The target is a bacterial HEPN domain-containing protein.

Target sequence: MAGSIKALSKYRFERCFEELENSKILLDSGKFKLSLNRSYYSIFHAMRAVNVLDDFDSSKHSGVIAHFNQFHVKEGHFPKEASKIIRTASEMREHADYEDFFVASRQEAEEQFLKAEKFHNLVQDYLETMNIL

Starting antibody Fv, numbered sequentially along each chain: VH: QVQLQQSGAELVKPGASVKLSCKASGYTITSYYMYWVKQRPGQGLEWIGEILAQIDDINFNEKFKSKATLTVDKSSSTAYMQLSSLTSEDSAVYYCTREGAIAYWGQGTLVTVSA VL: DIQMTQSPASLSVSVGETVTITCRASENIDDELAWYQQKQGKSPQLLVYAASLLKDGVPSRFSGSGSGTQYSLKINSLQSEDFGSYYCQHDGSTPTTFGGGTKLEIK

Computed backbone of the complex, before any changes:
């Protein structure tokens, strides 16, 4: 049981890294809207990797974000900045996905990639502390 | 190890209400979304709605929003769906299913609405 | 709402043949797609999750593929126990929806 939870956490974190790399490739190729989308999903997978450790697993964005904020950020496992990173990335992804005239700039895509990279590093450190990595 | 055990078949009259139960074991019921799904005889699967009791997040397919009410009783580890104002269109098998990478399904509850 | 278009609606094939069932989503669902098998009178059983990951215990003759809006379930070398109905389900947004189903009949 604990072994399968650990394996699922690792799988989710591997997905985080893959999406972060995809975001960088898209950013470097000038595909800024797609880069924003991948930056958000890297953060999403990282949250899922942490959440599964306390028996929460879902593909629903609201549930994943709420659980992570309530049970990890509020409990001091991550700095308050982590919640801000999540909120901004989620808002940018929603704009990119649902607004017909949304135009993403290189600066916006680059900023969100760097925030996603920071989030990845925060989660990596936490997972190492939890003996997952 | 995860199991969802649903209540038995229901025979009810039009206009009545019915409350279906789904008892969870092998995990903490408040920590996962519970979905409810409808299947009419010989037809496909329709998602009715979801509940995450941990944060009181409840969402419905618009088609079922005024038909179904979802609750969870943490102490008995049981999810409930109440269906109101029943018509013959509500005759179906109803499933509970736990959302996650690996979804688990109850065995289904047959509801028959008959004059 | 994201619509799932599943095809074919039914298929009659012989044991040993290879079958492909497709689902098309009206919008990108980012691999949040599952495939289910349902036998008559039973609840759906998960085969594939995350578009391509096989649930433990599912025979390797089943495989999922695709990305974005286009996804497929392939069954190699059909066995007699593979008959039944197959459904895709996206979980990429709320509401989640199922494909219309594919009834697989063995000749």
């Amino acid at each position: 049981m604990a072994g399968s939870i650990k394996a699922l956490s690792k799988y989710r974190f591997e997905r985080c890294f893959e999406e972060l790399e995809n975001s960088k490739i898209l950013l470097d190729s000038g595909k800024f809207k797609l880069s924003l989308n991948r930056s958000y999903y890297s953060i999403f997978h990282a949250m899922r990797a942490v959440n599964v450790l306390d028996d929460f697993d879902s593909s629903k964005h609201s549930g994943v974000i709420a659980h992570f904020n309530q049970f990890h950020v509020k409990e001091g496992h991550f700095p308050k900045e982590a919640s801000k990173i999540i909120r901004t990335a989620s808002e940018m992804r929603e704009h990119a996905d649902y607004e017909d005239f949304f135009v993403a700039s290189r600066q916006e895509a680059e900023e969100q990639f760097l925030k996603a990279e920071k989030f990845h590093n925060l989660v990596q450190d936490y997972l190492e502390t939890m003996n997952i990595l | 190890q995860v199991q969802l055990q649903q209540s038995g078949a229901e025979l009810v009259k039009p206009g009545a209400s019915v409350k279906l139960s789904c008892k969870a074991s092998g995990y903490t019921i408040t920590s996962y979304y519970m979905y409810w799904v409808k299947q009419r005889p010989g037809q496909g699967l329709e998602w009715i709605g979801e509940i995450l009791a941990q944060i009181d997040d409840i969402n419905f397919n618009e088609k079922f929003k005024s038909k179904a009410t979802l609750t969870v009783d943490k102490s008995s580890s049981t999810a409930y769906m109440q269906l109101s104002s029943l018509t013959s269109e509500d005759s179906a098998v109803y499933y509970c299913t736990r959302e996650g990478a690996i979804a688990y399904w109850g065995q289904g509850t047959l509801v028959t609405v008959s004059a | 709402d994201i619509q799932m278009t599943q095809s074919p609606a039914s298929l009659s094939v012989s044991v040993g043949e290879t079958v492909t069932i497709t689902c098309r989503a009206s919008e990108n669902i980012d691999d949040e797609l599952a495939w289910y098998q349902q036998k008559q009178g039973k609840s759906p059983q998960l085969l594939v999750y995350a578009a391509s990951l096989l649930k433990d215990g599912v025979p390797s003759r089943f495989s999922g593929s695709g990305s974005g809006t286009q996804y497929s379930l392939k069954i190699n070398s059909l066995q007699s126990e593979d008959f039944g109905s197959y459904y895709c389900q996206h979980d990429g947004s709320t509401p989640t929806t199922f494909g219309g189903g594919t009834k697989l009949e063995i000749k």

All structures here are predicted, and every effect is computed from the modelled interface rather than measured.

The first design puts alanine in place of heavy Tyr33 and threonine in place of light Gly92. The tyrosine lies against target Ser58, Lys60 and Gly63 and hydrogen-bonds to Ser62 and the Gly63 backbone; the glycine has no stable contact. Predicted binding is unchanged, so the start remains the running best. Neither new residue engages the target, though new packing by heavy Gln54 and Ile102 may compensate.

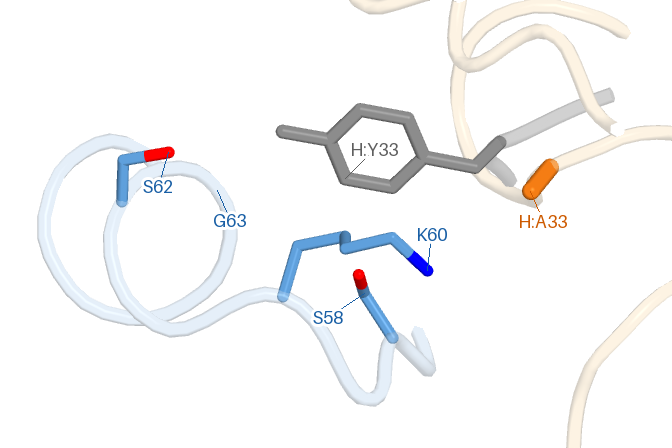
Alanine (orange) in place of heavy Tyr33 (gray), with target Ser58, Lys60, Ser62 and Gly63 (blue). Only one of the repeated predictions is pictured each time, with dashes for its possible hydrogen bonds; the text counts only contacts that most of the models share.

Next come glutamate in place of heavy Asp57, which hydrogen-bonds to target Ser62, and leucine in place of light Gly92. The pair is computed to be favorable, and both substitutions carry forward. Glutamate keeps the bond, and leucine grazes target Ser59. Longer reach or added surface may help, but the contacts offer little explanation.

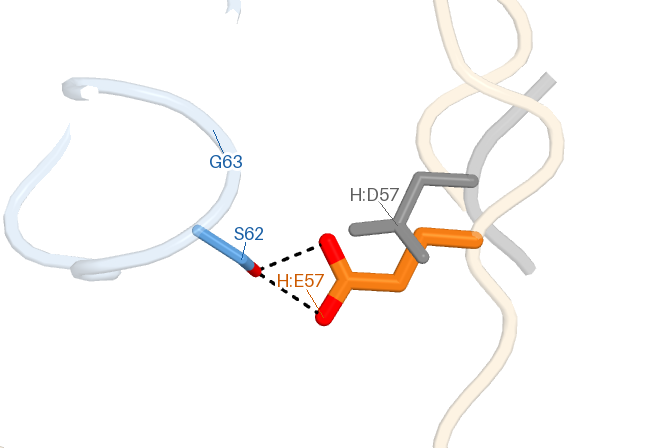
Glutamate in place of heavy Asp57, with target Ser62 and Gly63.

Lysine goes in place of heavy Gln54, which skims target Phe56, His67, Gln70 and Phe71, and methionine in place of light Leu92, near target Ser59. Predicted binding is unchanged, and neither is kept. Lysine hydrogen-bonds to target His67 and methionine brushes target Tyr41. The cost of shielding a charge from water may offset the new bond.

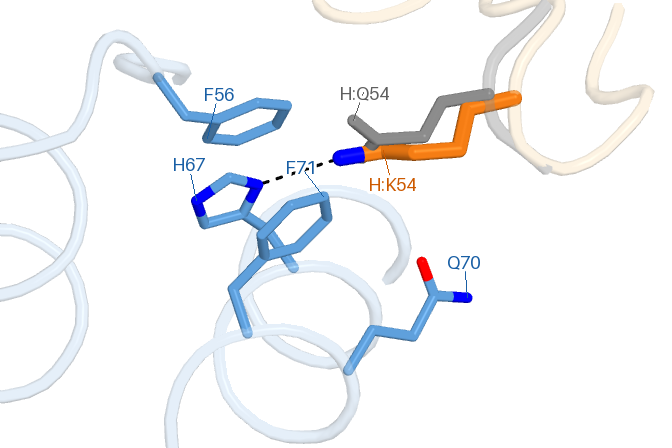
Lysine in place of heavy Gln54, with target Phe56, His67, Gln70 and Phe71.

Leucine in place of heavy Gln54 is paired with serine in place of light Asp91, which hydrogen-bonds to target Ser59 and forms a salt bridge with target Lys60. Predicted binding is greatly improved, and this becomes the running best. Leucine rests against target Ala66 and Gln70, while serine keeps only the backbone bond to Ser59. The antibody also shifts, bringing heavy Ser31 onto target Phe71 and heavy Tyr33 onto target Phe56. Better nonpolar packing is a plausible cause, though neither substitution can be credited alone.

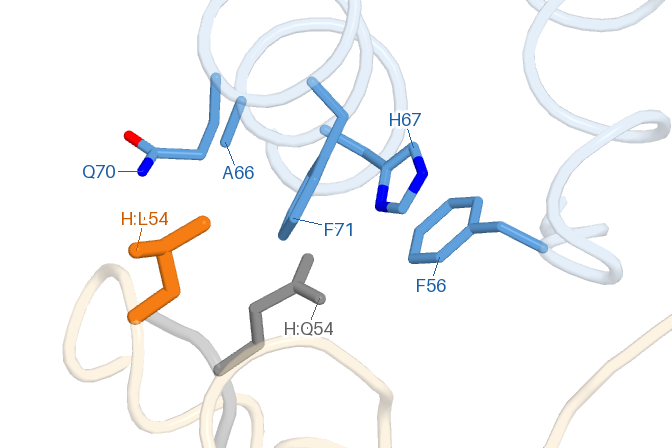
Leucine in place of heavy Gln54, with target Ala66, Gln70 and their neighbors.

The next design has phenylalanine in place of heavy Ile55, which sits against target Ser62 and Ala66, and threonine in place of light Leu53, which meets target Ala7 and Leu8. The predicted effect is strongly negative, and both are dropped. The complex cannot be modelled reliably, so contacts cannot explain the loss.

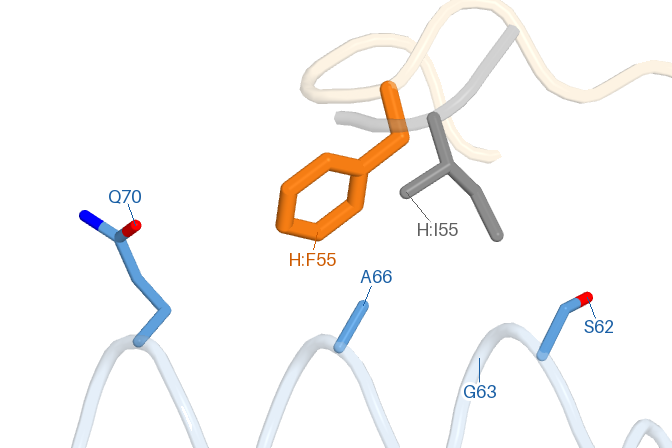
Phenylalanine in place of heavy Ile55, with target Ser62, Gly63, Ala66 and Gln70.

Asparagine goes in place of light Asp30, salt-bridged to target Arg15, and arginine in place of light Tyr49, a framework residue that hydrogen-bonds to target Ser4 and leans on Ser4 and Leu8. The pair is predicted to be harmless, and the running best stands. Asparagine loses its salt bridge, while arginine forms one with target Asp57 but approaches the like-charged target Arg12. These effects may cancel.

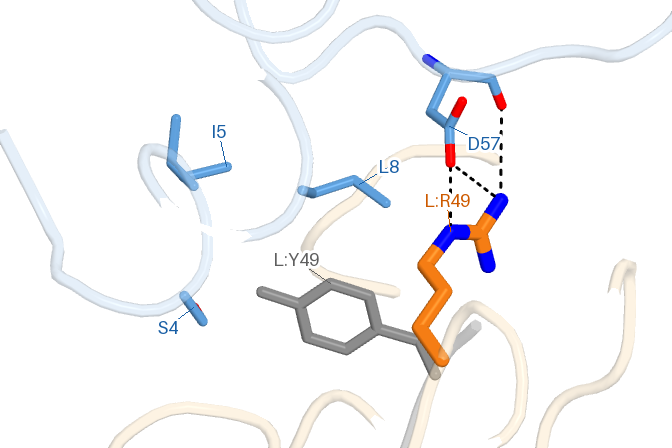
Arginine in place of light Tyr49, with target Ser4, Ile5, Leu8 and Asp57.

Methionine in place of heavy Ser31, which touches target Phe71, comes with asparagine in place of heavy Ile102, which meets target Asp55 through packing and a backbone hydrogen bond. The predicted effect is neutral, and neither is retained. Methionine covers target Gln70 and Phe71 and bonds through its backbone to His67, and asparagine still holds Asp55. A lost bond between heavy Ala101 and target Asp55 may balance the gains.

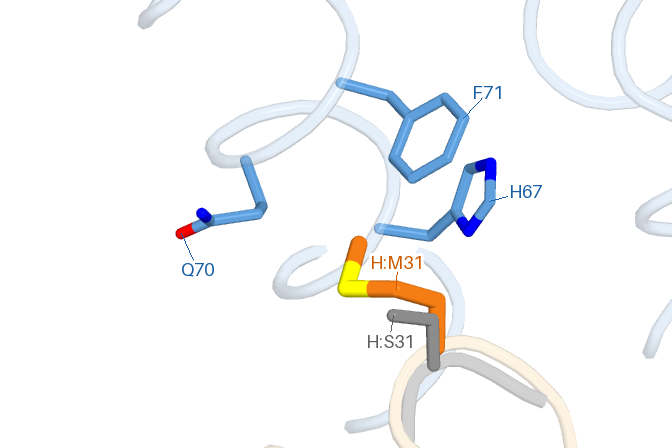
Methionine in place of heavy Ser31, with target His67, Gln70 and Phe71.

Phenylalanine in place of light Tyr49 and asparagine in place of light Asp56 alter two hydrogen-bond partners of target Ser4. Predicted binding is unchanged, as is the running best. Phenylalanine still covers target Ser4 and Leu8, and asparagine only skims the target's N-terminus. The lost bonds seem dispensable, perhaps because water can replace them.

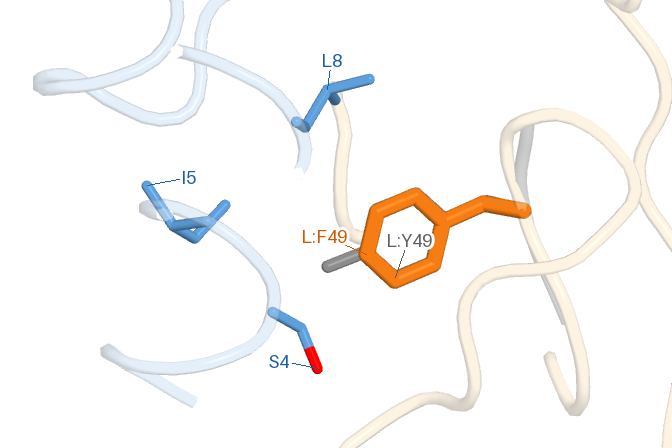
Phenylalanine in place of light Tyr49, with target Ser4, Ile5 and Leu8.

Leucine goes in place of heavy Ile102, on target Asp55, and phenylalanine in place of light Leu53, on target Ala7 and Leu8. The design is computed to be neutral and is set aside. Both residues preserve the old contacts, and the ring also reaches target Tyr11, suggesting some freedom in hydrophobic shape here.

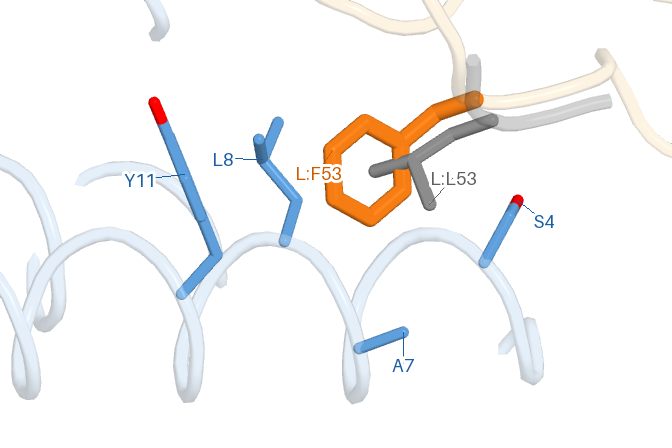
Phenylalanine in place of light Leu53, with target Ser4, Ala7, Leu8 and Tyr11.

Arginine in place of heavy Tyr32 accompanies tryptophan in place of light Asp56. The tyrosine touches target Phe56 and bonds to the target Asp54 backbone; the aspartate bonds to target Ser4. The pair is predicted to diminish binding and is discarded. Arginine keeps those contacts and adds a salt bridge to Asp54, but tryptophan makes only glancing contact, and the main-chain bond between heavy Ala101 and target Asp55 disappears. A disturbed fit may outweigh the new charge pair.

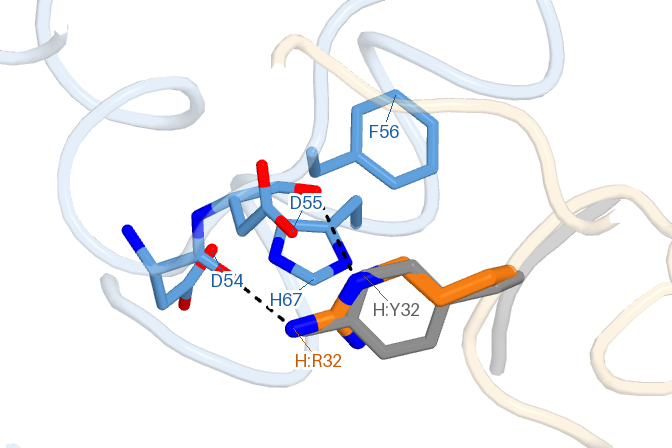
Arginine in place of heavy Tyr32, with target Asp54, Asp55, Phe56 and His67.

Next are glutamate in place of heavy Ile55, against target Ser62 and Ala66, and arginine in place of heavy Glu57, bonded to Ser62. Predicted binding is reduced, and the running best stands. Arginine preserves the bond, but the new glutamate hardly reaches Ala66, and packing on target Phe56 and Phe71 is lost. A carboxylate probably suits this small nonpolar patch poorly, although arginine may share the blame.

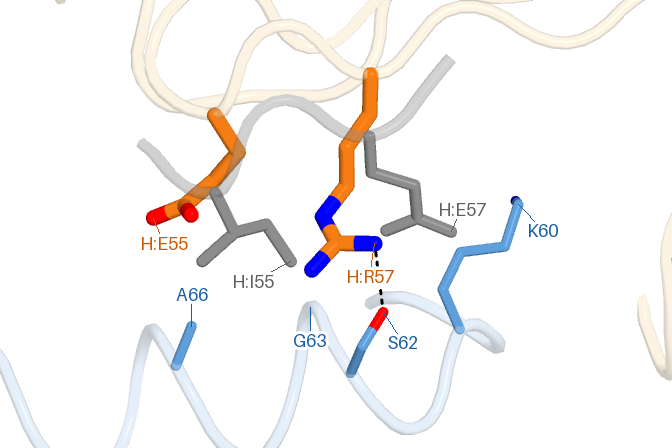
Glutamate in place of heavy Ile55 and arginine in place of heavy Glu57, with target Lys60, Ser62, Gly63 and Ala66.

Leucines go in place of heavy Tyr33, which now spans target Phe56, Ser58, Lys60 and Gly63, and heavy Tyr104, which grazes target Asp55. The design is computed to be highly unfavorable and is dropped. Heavy Leu33 touches only Lys60, heavy Leu104 has no stable contact, and heavy Glu99 loses its salt bridge to Lys60. Since alanine at heavy 33 is tolerated in the first design, the ring may matter more in the shifted pose, or heavy Tyr104 may support its own loop.

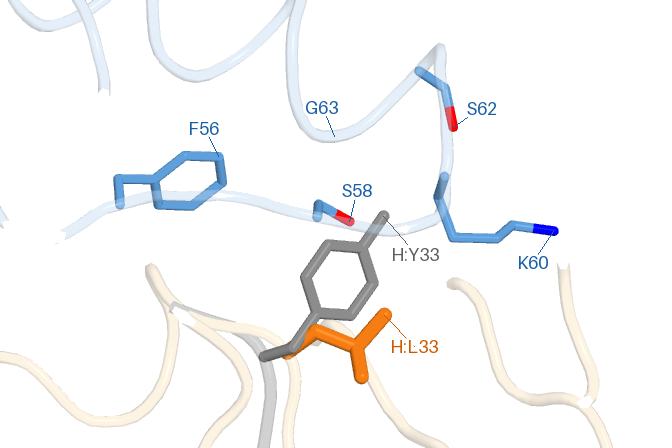
Leucine in place of heavy Tyr33, with target Phe56, Ser58, Lys60, Ser62 and Gly63.

Threonine in place of heavy Ile55 and leucine in place of heavy Glu57 revisit the contacts with target Ser62 and Ala66. The pair is predicted to be very harmful, and neither is kept. Threonine scarcely meets Ala66, leucine touches Ser62 without bonding, and heavy Tyr33 loses its bond to the target Gly63 backbone. Reversing the nonpolar and polar positions likely mismatches this helix.

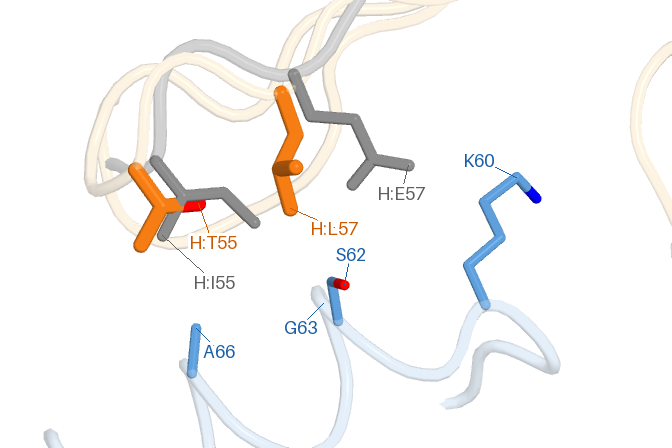
Threonine in place of heavy Ile55 and leucine in place of heavy Glu57, with target Lys60, Ser62, Gly63 and Ala66.

Arginine goes in place of heavy Ala101, whose backbone bonds to target Asp55, and tyrosine in place of light Asp30, the partner of target Arg15. Predicted binding is unchanged, and neither carries forward. Arginine gains a salt bridge to Asp55 and reaches target Ile5 and Leu8, while tyrosine gives up the Arg15 bridge, plausibly an even trade.

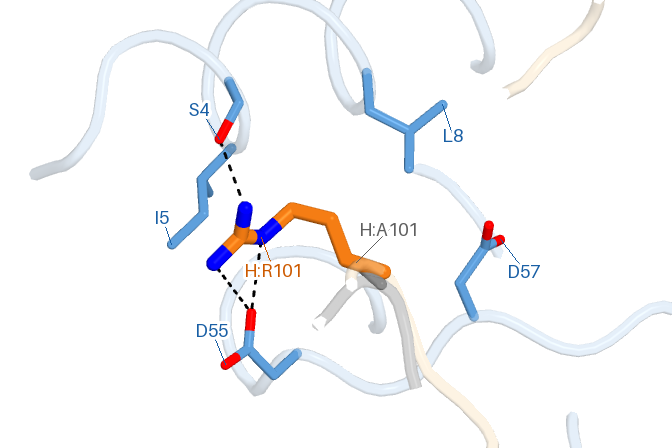
Arginine in place of heavy Ala101, with target Ser4, Ile5, Leu8, Asp55 and Asp57.

Methionine in place of heavy Leu52, which brushes target Gly63, comes with glycine in place of light Leu53, on target Ala7 and Leu8. The predicted effect is neutral, and the running best holds. Methionine settles against target Phe56 and Gly63, perhaps making up for the packing that glycine cannot supply.

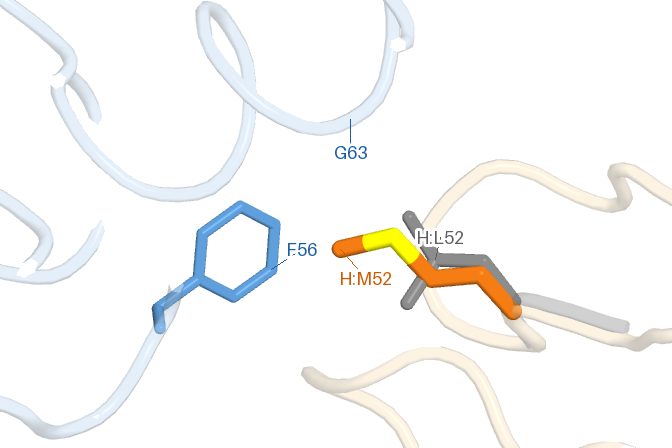
Methionine in place of heavy Leu52, with target Phe56 and Gly63.

Asparagine goes in place of heavy Ser31, on target Phe71, and phenylalanine in place of heavy Leu54, on target Ala66 and Gln70. The pair is predicted to be harmless but is not adopted. Both keep the same partners, suggesting that heavy 54 has room for an aromatic ring.

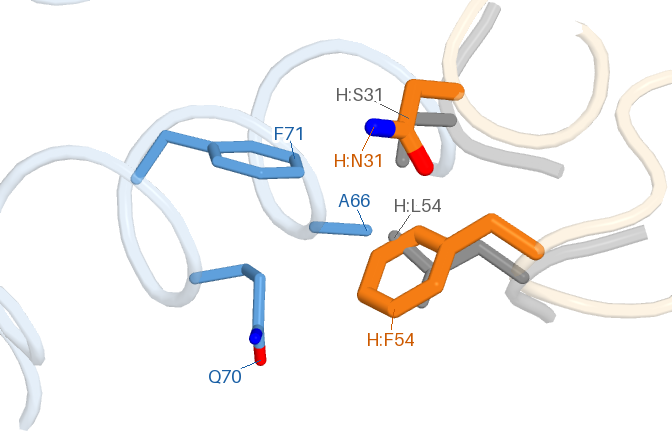
Phenylalanine in place of heavy Leu54 and asparagine in place of heavy Ser31, with target Ala66, Gln70 and Phe71.

The overall best is the fourth design, with predicted binding greatly improved over the start. It carries leucine in place of heavy Gln54, glutamate in place of heavy Asp57, serine in place of light Asp91 and leucine in place of light Gly92.

Its sequence: VH: QVQLQQSGAELVKPGASVKLSCKASGYTITSYYMYWVKQRPGQGLEWIGEILALIDEINFNEKFKSKATLTVDKSSSTAYMQLSSLTSEDSAVYYCTREGAIAYWGQGTLVTVSA VL: DIQMTQSPASLSVSVGETVTITCRASENIDDELAWYQQKQGKSPQLLVYAASLLKDGVPSRFSGSGSGTQYSLKINSLQSEDFGSYYCQHSLSTPTTFGGGTKLEIK

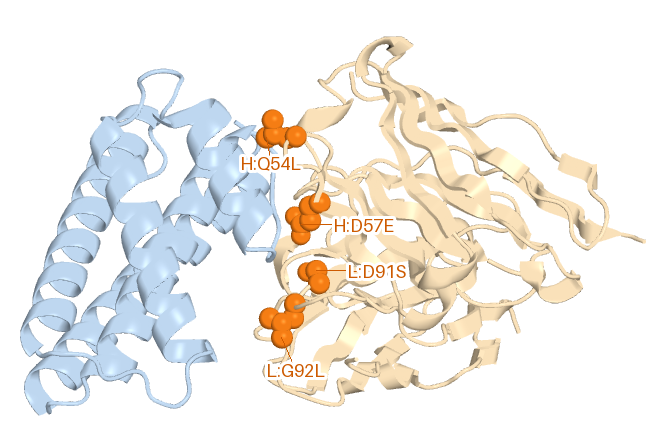
The final complex, with the target pale blue, the antibody pale orange and the substituted side chains as orange spheres.

The predictions favor a nonpolar face against the target helix bearing Ala66 and Gln70: leucine or phenylalanine at heavy 54 and isoleucine at heavy 55, beside a hydrogen-bonding residue such as glutamate at heavy 57 for target Ser62. They favor keeping heavy Tyr32 and Tyr33 over target Phe56. In the best model, heavy Glu50 and Glu99 pair with target Lys60, while heavy Arg98 and the backbone of heavy 101 and 102 hold target Asp55. Light Glu32 meets target Arg12 and Arg48, and light 91 and 92 bond to target Ser59 through their backbones, with no acid needed at 91.

Heavy 31 and 102 and light 30 and 49 appear tolerant, and extra polar contacts do not reliably improve predicted binding. The predictions disfavor every design that replaces heavy Ile55, whether with an aromatic, charged or small polar residue, as well as leucines at heavy 33 and 104 together and arginine at heavy 32 with tryptophan at light 56. Because all substitutions come in pairs, these preferences at single positions remain inferences.